Fitting a minibinder to an SH3b domain

A surface that mixes strand edges, aromatic rings and charges poses a chemical problem: a binder must cover the greasy parts while replacing the water that polar groups give up. Here the surface belongs to an SH3b domain-containing protein from a Magnetococcales bacterium. All structures and binding effects below are computed, not measured, and may be mistaken.

Target sequence: MKKTIQNLLLTSLLLTTSHAIAQEVDEMDIMYGSIRKSEANVRSGPGTQYPILWIYKKFGYPVEIIRKYQSWYQVRDIEGEMGWVYKSLISKRRTTLVGEGKPLVMYKQPDATEPLIKFAPGVILAVDHCTPHLCKIVYGNLSGWVVKKRLEMGVY

Starting binder: MPKPDEKVAFKDKAELLEALKEFDVLDKSEDEFQISYYARKRATGKYRLLIAPKDGGDPKGPLQ

Folding the sequences together gives this model.
């Protein structure tokens, strides 16, 4: 006759602990940045003692900053590859990259009425901000709007 | 020169030069950050401004 109370307590305890832990860990740490120099070594660990895995060779190549240790960032790129880059080689300037397909059109206004320039796949663009479907970008002395789904990295 | 019918940016100089094989080049310019070709596409007669960053170009410059 008194068994209902015990079942409620067990159920409540299990639910509370699982959800709180998972959400706090998952929310913390994606920051967007880009390669600051024309060449940046990517290493297997946070220090010059670790071997170089590959080298980024493009100014403004977009990366996600997923962890830091001392003067080193662990980054992830558009291919999902992860490695460690010295902090001064990373800019917090937000960039993205034009995905595969037809040239991406930038418009002067978000209503897509005045095309300004087309970008071939692989062009790197500076991102000002994004709405749910569009991003405002900067290219040289031009700024305008592009479709977000054509961009790779950094546009959530 | 007349206003181009279209402007197109390429990821690098090599890709721009490959695209230029379909064009007659009318003018070329270069600054600290980018290279540009004003050209007429042979198949259509349309004028294009083709742009690429220079190697090692800072994205804060003309690409910003």
């Amino acid at each position: 006759m008194k068994k209902t109370i015990q079942n409620l307590l067990l159920t409540s305890l299990l639910l509370t602990t699982s959800h709180a832990i998972a959400q706090e860990v998952d929310e913390m740490d994606i920051m967007y940045g880009s390669i600051r120099k024309s060449e940046a070594n990517v290493r297997s660990g946070p220090g010059t003692q670790y071997p170089i895995l590959w080298i980024y060779k493009k100014f403004g190549y977009p990366v996600e900053i997923i962890r830091k240790y001392q003067s080193w960032y662990q980054v992830r790129d558009i291919e999902g590859e992860m490695g460690w880059v010295y902090k001064s080689l990373i800019s917090k300037r937000r960039t993205t990259l034009v995905g595969e397909g037809k040239p991406l059109v930038m418009y002067k206004q978000p209503d897509a009425t005045e095309p300004l320039i087309k970008f071939a796949p692989g062009v790197i663009l500076a991102v000002d901000h994004c709405t749910p479907h569009l991003c405002k970008i900067v290219y040289g002395n031009l700024s305008g709007w592009v479709v977000k789904k054509r961009l790779e990295m950094g546009v959530y | 020169m007349p206003k181009p019918d279209e402007k197109v940016a390429f990821k690098d100089k090599a890709e721009l030069l490959e695209a230029l094989k379909e064009f007659d080049v009318l003018d070329k310019s270069e600054d600290e950050f980018q290279i540009s070709y004003y050209a007429r596409k042979r198949a259509t007669g349309k004028y294009r401004l083709l742009i690429a960053p220079k190697d090692g170009g800072d994205p804060k410059g003309p690409l910003q």

The 64-residue binder begins with its first strand paired to the target's backbone at Lys118 and Ala120. Each candidate is compared with the parent sequence, the best design so far. Mutated residues are always the binder's.

Q: Glu6 makes a salt bridge with target Lys118, while Pro62 and Leu63 graze the target near Asn141 and Arg93. What does Glu6→Met + Pro62→Ala + Leu63→Met do?

A: Predicted binding is much weaker, and the binder cannot be placed reliably. Losing the charge pair may contribute, but the mutations cannot be separated.

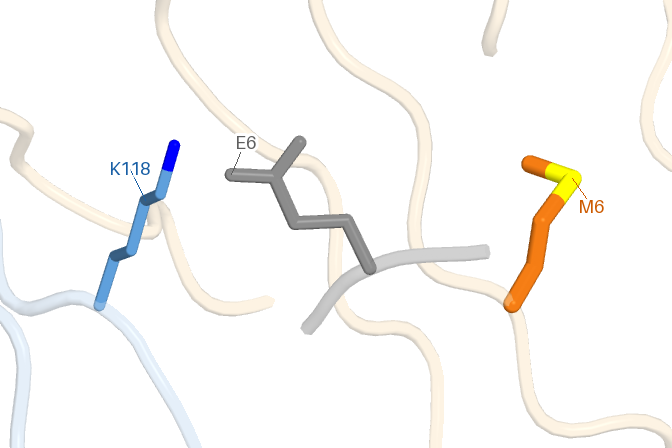
Glu6→Met overlaid on the parent pose near target Lys118, with the old side chain gray, the new one orange and target residues blue. Only one of the repeated predictions is pictured each time, with dashes for its possible hydrogen bonds; only those that persist from model to model count as bonds in the text.

Q: Lys7 rests on target Ile117 and pairs with the Lys118 backbone; Asp12 and Gly56 skim target Lys58 and Phe59. How does Lys7→Ala + Asp12→Thr + Gly56→Met fare?

A: The predicted effect is strongly negative, with no dependable pose. Alanine may be too short to cover Ile117.

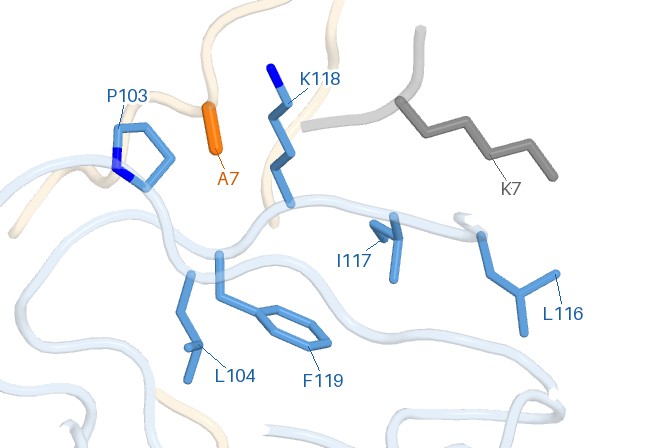
Lys7→Ala overlaid on the parent pose, near target Ile117 and Lys118.

Q: Beside Lys7, Ala9 pairs with the target backbone and lies against Phe119 and Tyr139; Ile51 brushes that tyrosine. What about Lys7→Leu + Ala9→Ile + Ile51→Tyr?

A: The modelled interaction gets far weaker and the pose is uncertain. Branched isoleucine might crowd the paired strands, though it is not tested alone.

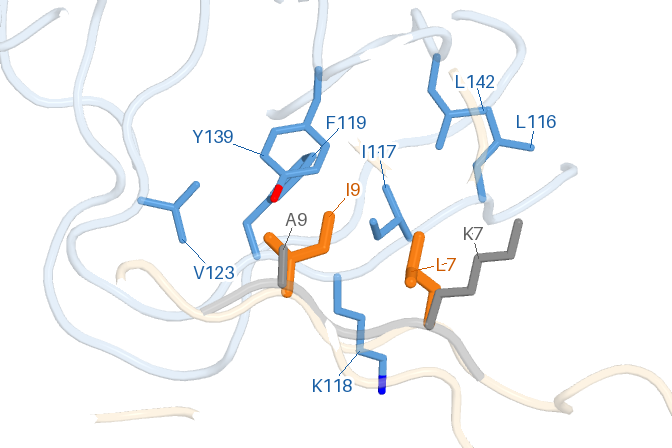
Ala9→Ile and Lys7→Leu overlaid on the parent pose, near target Ile117, Phe119 and Tyr139.

Q: Gly56, Gly57 and Pro59 sit in a loop that grazes target Phe59. What follows from Gly56→Phe + Gly57→Phe + Pro59→Ile?

A: This is predicted to impair binding, and no clear pose emerges. The loop may need backbone angles that glycine adopts more easily.

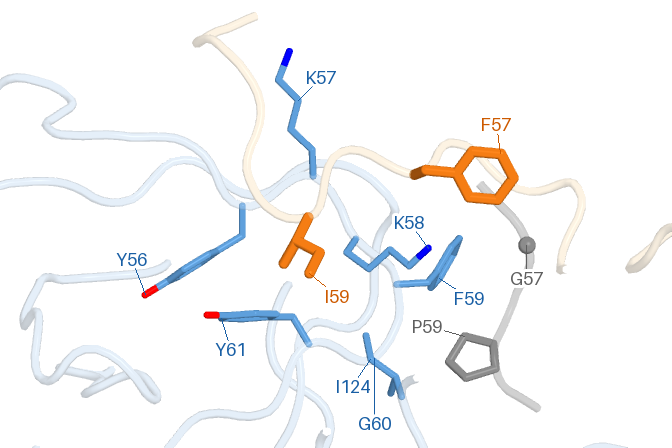
Pro59→Ile and Gly57→Phe overlaid on the parent pose, near target Phe59 and Tyr61.

Q: Glu15, in the binder's first helix, only brushes target Ala120 and Pro121. Does Glu15→Arg matter?

A: Predicted binding is much weaker, without a trustworthy pose. Such light contacts do not explain it; reversing the charge might disturb the binder itself.

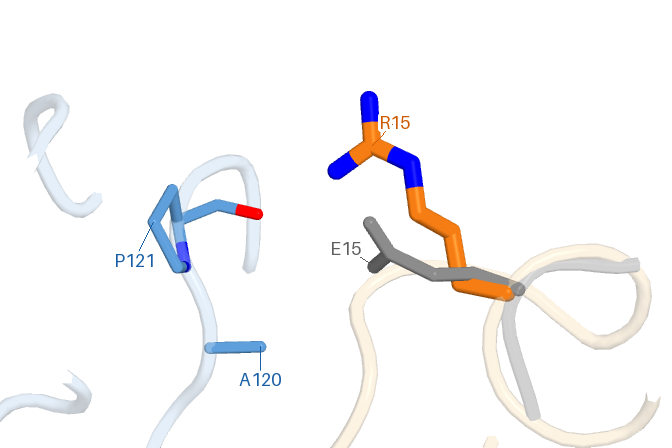
Glu15→Arg overlaid on the parent pose, near target Ala120 and Pro121.

Q: Asp58 and Pro59 skim target Phe59, and Leu63 skims target Arg93 and Val138. What comes of Asp58→Val + Pro59→Lys + Leu63→Pro?

A: The modelled interaction gets far stronger, and this becomes the parent sequence. The pose shifts. Val58 pairs with the backbone of target Lys57 and leans on Tyr61. Lys59 lies across target Trp54 and Tyr56 and forms salt bridges with Asp77 and Glu79, while Pro63 meets target Ile52 and Ile55. Binder Gln34 and Asp55 also gain polar contacts.

Lysine plausibly suits this patch because its carbon chain covers rings while its tip reaches acids, but the mutations share the credit.

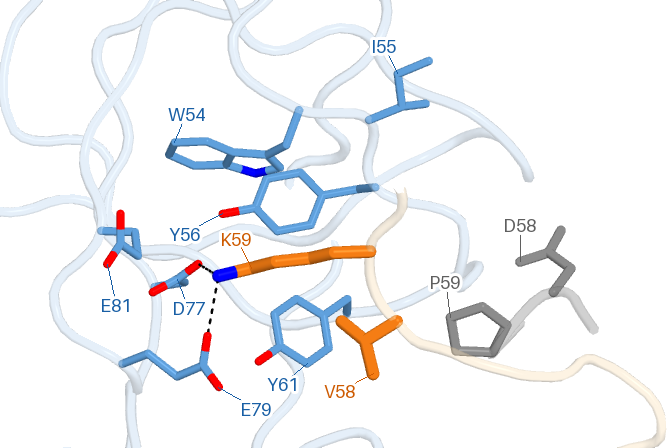
Pro59→Lys and Asp58→Val, with the old binder overlaid on the new pose, near target Trp54, Tyr56, Tyr61, Asp77 and Glu79.

Q: Lys7 lies against target Ile117, and Gln34 now hydrogen-bonds to target Tyr139. What does Lys7→Tyr + Gln34→Phe bring?

A: Predicted binding is about unchanged, so the parent stays. Tyr7 keeps lysine's contacts and Phe34 rests against Tyr139, while binder Lys60 loses its salt bridge to target Glu39. Strand pairing needs no particular side chain, which may explain the tolerance at position 7.

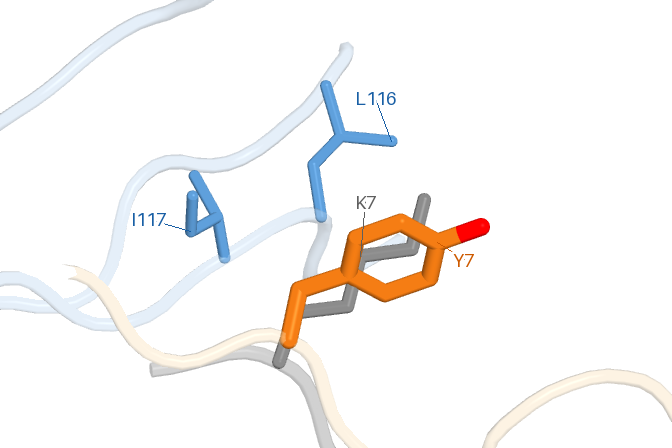
Lys7→Tyr beside target Leu116 and Ile117.

Q: Ala9 sits against target Phe119, Phe10 grazes target Ala120 and Val123, and Gln34 bonds to target Tyr139. How about Ala9→Gly + Phe10→Ser + Gln34→Glu?

A: The candidate is predicted to impair binding severely, leaving the pose unresolved. Glycine and serine remove nonpolar surface and may loosen the strand.

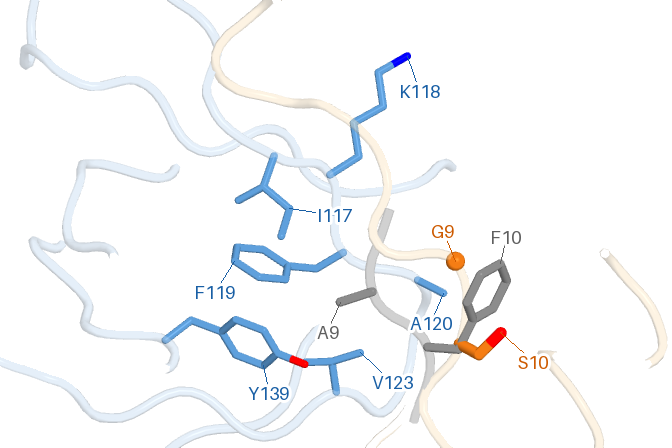
Ala9→Gly and Phe10→Ser overlaid on the parent pose, near target Phe119, Val123 and Tyr139.

Q: Lys11 hydrogen-bonds to target Lys58 through the backbone, Lys59 reaches the target's acids, and Pro62 rests on target Ile52 and Leu53. What happens with Lys11→Gln + Lys59→Asp + Pro62→Ile?

A: The predicted effect is strongly negative. The pose moves: Gln11 bonds to the backbone of target Ile124, Asp59 pairs with target Lys37, and Ile62 meets target Tyr86. Repulsion from target Asp77 and Glu79 could be what displaces the tail.

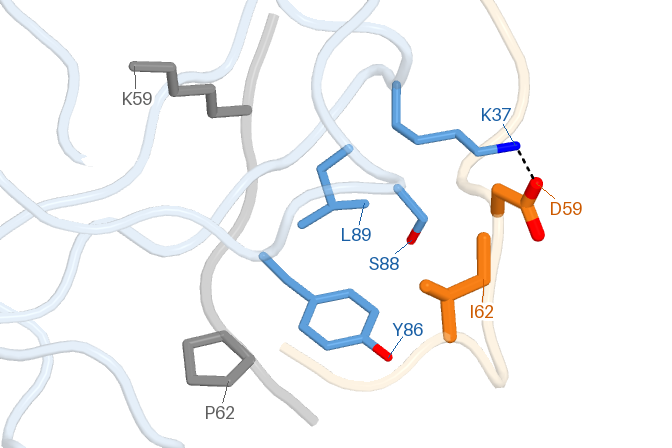
Lys59→Asp and Pro62→Ile, with the old binder overlaid on the new pose, near target Lys37 and Tyr86.

Q: Gly57 brushes target Lys57 and Lys58, and Lys59 covers target Trp54 and Tyr56. What is the effect of Gly57→Ser + Lys59→Phe?

A: Predicted binding is weaker. Ser57 makes no lasting contact. Phe59 takes over Val58's contacts with target Lys57 and Tyr61, and binder Lys60 moves onto target Trp54, Tyr56 and Asp77. The tail seems to slip by one residue, as though this patch prefers lysine.

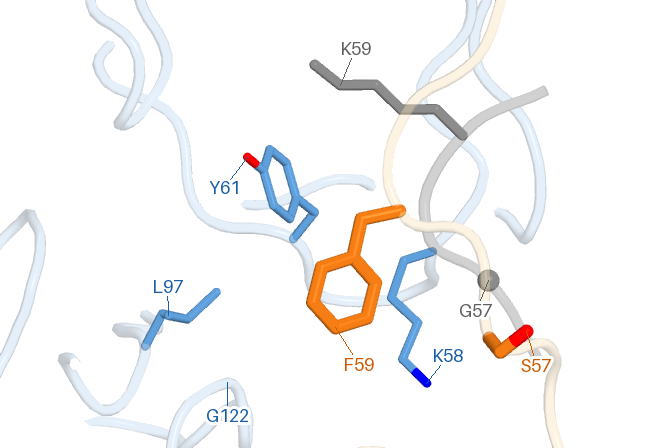
Lys59→Phe and Gly57→Ser, with the old binder overlaid on the new pose, near target Lys58, Tyr61 and Leu97.

Q: Arg42 lies in a loop with no persistent target contact. What does Arg42→Lys do?

A: It is predicted to improve binding and is carried forward. Lys42 also stays clear of the target, so contacts offer no explanation.

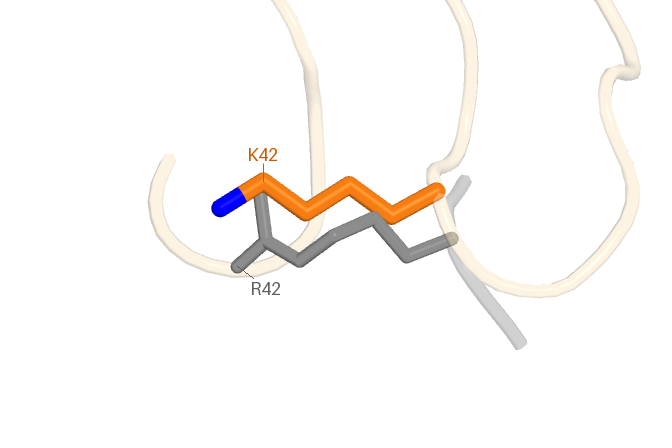
Arg42→Lys, with no target residue near enough to draw.

Q: Arg48, in a strand, makes no lasting target contact, and Gly56 grazes target Lys58. How does Arg48→Tyr + Gly56→Gln compare?

A: The predicted effect is positive, and both mutations join the parent sequence. Gln56 adds a backbone hydrogen bond to target Lys57, though binder Glu6 loses its packing against target Lys118. Tyr48 stays off the interface but might steady its strand; either mutation could be responsible.

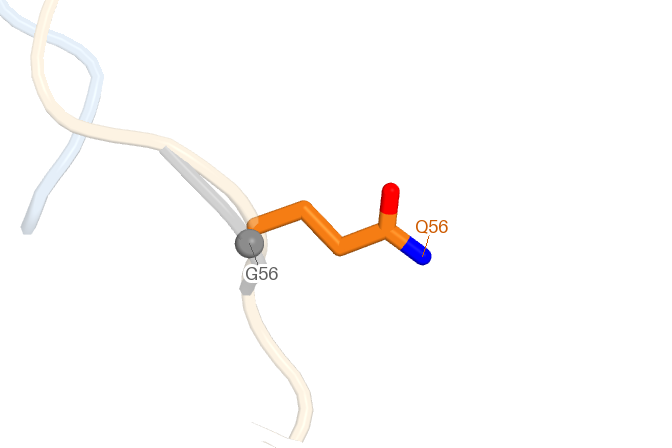
Gly56→Gln, with no target residue near enough to draw.

Q: Ala9 points its methyl group toward target Phe119 and Tyr139. What does Ala9→Glu change?

A: The modelled interaction gets much weaker. Glu9 keeps the strand pairing, reaches target Val123 and hydrogen-bonds to Tyr139, but binder Lys11, Gln34 and Gln56 lose hydrogen bonds to the target. Extra bulk, and charge in a greasy spot, probably cost more than the new contacts repay.

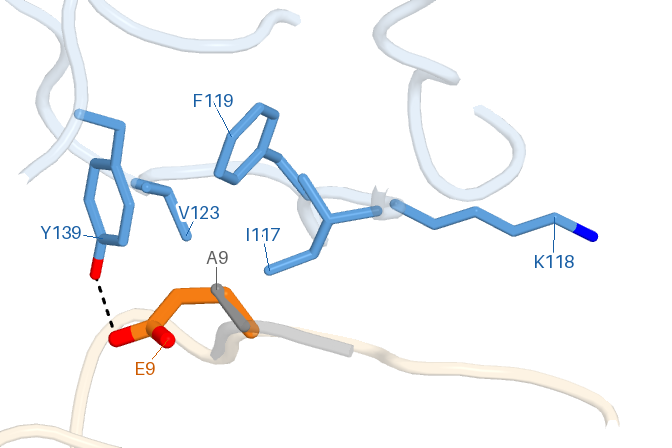
Ala9→Glu among target Phe119, Val123 and Tyr139.

Q: Lys7 still covers target Ile117, and Gln34 still bonds to target Tyr139. What about Lys7→Arg + Gln34→Leu?

A: The predicted effect is roughly neutral, and neither is kept. Arg7 adds a hydrogen bond to the backbone of target Leu116, while Leu34 nestles against Tyr139. Nonpolar contact may substitute for glutamine's bond.

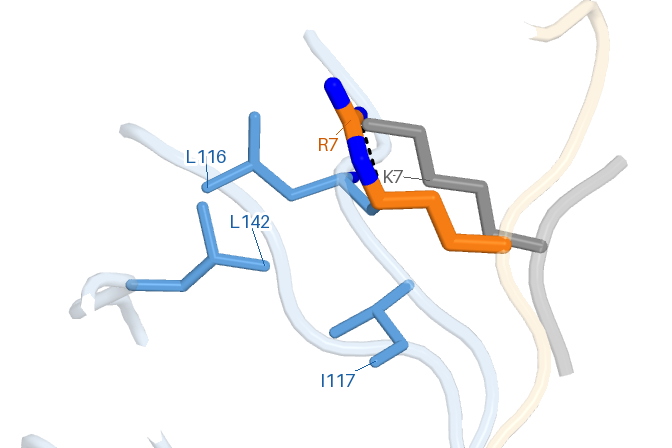
Lys7→Arg near target Leu116, Ile117 and Leu142.

Q: Ala9 faces target Phe119 and Tyr139, and Pro62 lies on target Ile52 and Leu53. How does Ala9→Leu + Pro62→Lys turn out?

A: Predicted binding is far weaker. Leu9 reaches target Val123, but Lys62 finds no stable partner, and binder Lys11 and Asp55 lose their bonds to target Lys58. Crowding at position 9 and the lost proline contact are both plausible causes.

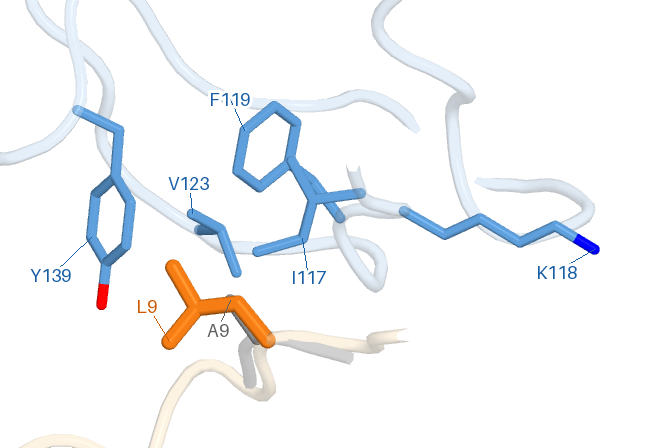
Ala9→Leu among target Phe119, Val123 and Tyr139.

Q: Asp55 forms a salt bridge with target Lys58. What follows from Asp55→Gln?

A: The modelled interaction holds about level, and the parent stands. Gln55 hydrogen-bonds to target Lys58 and the Lys57 backbone, apparently compensating for the missing charge.

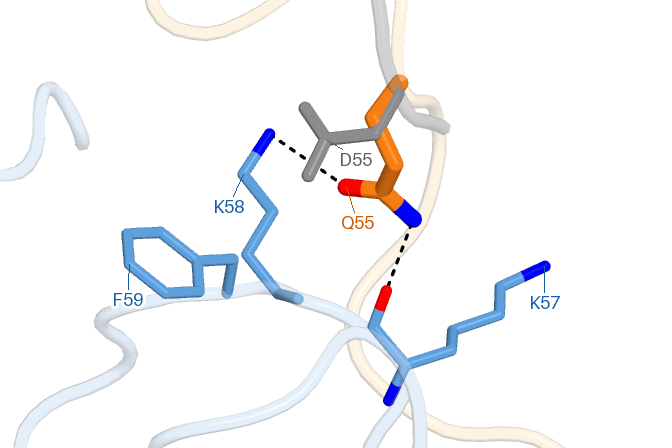
Asp55→Gln near target Lys57, Lys58 and Phe59.

Q: Ala9 meets the target's rings, Pro53 skims target Lys58, and Lys60 pairs with the backbone of target Ile55 and the charge of Glu39. What does Ala9→Ile + Pro53→Thr + Lys60→Tyr give?

A: It is predicted to impair binding sharply. Ile9 adds contact with target Ile117 and Val123, Thr53 stays peripheral, and Tyr60 keeps the pairing without the salt bridge. The hydrogen bonds lost with Ala9→Glu vanish again, suggesting crowding, though the other mutations may contribute.

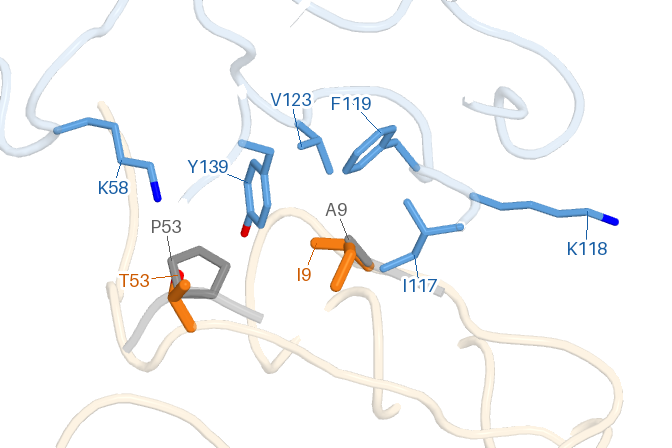
Ala9→Ile and Pro53→Thr near target Lys58, Phe119, Val123 and Tyr139.

The best design carries Arg42→Lys + Arg48→Tyr + Gly56→Gln + Asp58→Val + Pro59→Lys + Leu63→Pro. Its predicted binding is far stronger than the starting binder's, and its interface is modelled with confidence.

Final binder: MPKPDEKVAFKDKAELLEALKEFDVLDKSEDEFQISYYARKKATGKYYLLIAPKDQGVKKGPPQ

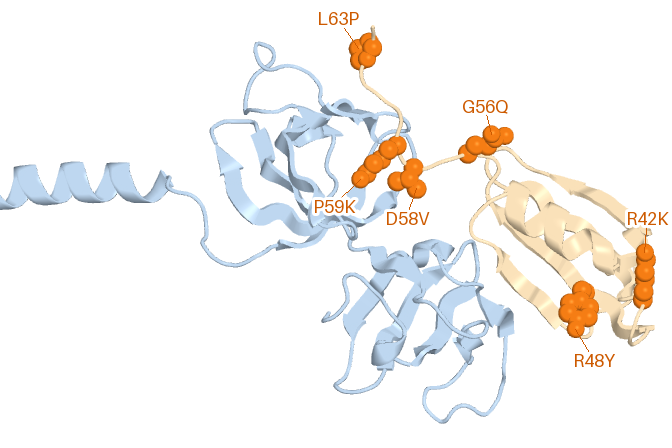
The final complex, with the target pale blue, the binder pale orange and side chains that differ from the start as orange spheres.

The predictions favor a binder that pairs backbones in two places: positions 7 and 9 with target Lys118 and Ala120, and positions 58 and 60 with target Lys57 and Ile55. They favor alanine at 9, against target Phe119 and Tyr139, and lysine at 59, across target Trp54 and Tyr56 toward Asp77 and Glu79. Around these, the preferred tail has Val58 on target Tyr61, Lys60 toward target Glu39, and prolines 62 and 63 on target Ile52. Long or aromatic side chains are tolerated at 7, glutamine or a hydrophobic residue at 34, and aspartate or glutamine at 55.

The predictions argue against arginine at 15 and glutamate at 9. On evidence from combined mutations only, they also disfavor glycine or larger hydrophobic residues at 9, and replacing the tail's Lys59, Lys60 or Pro62.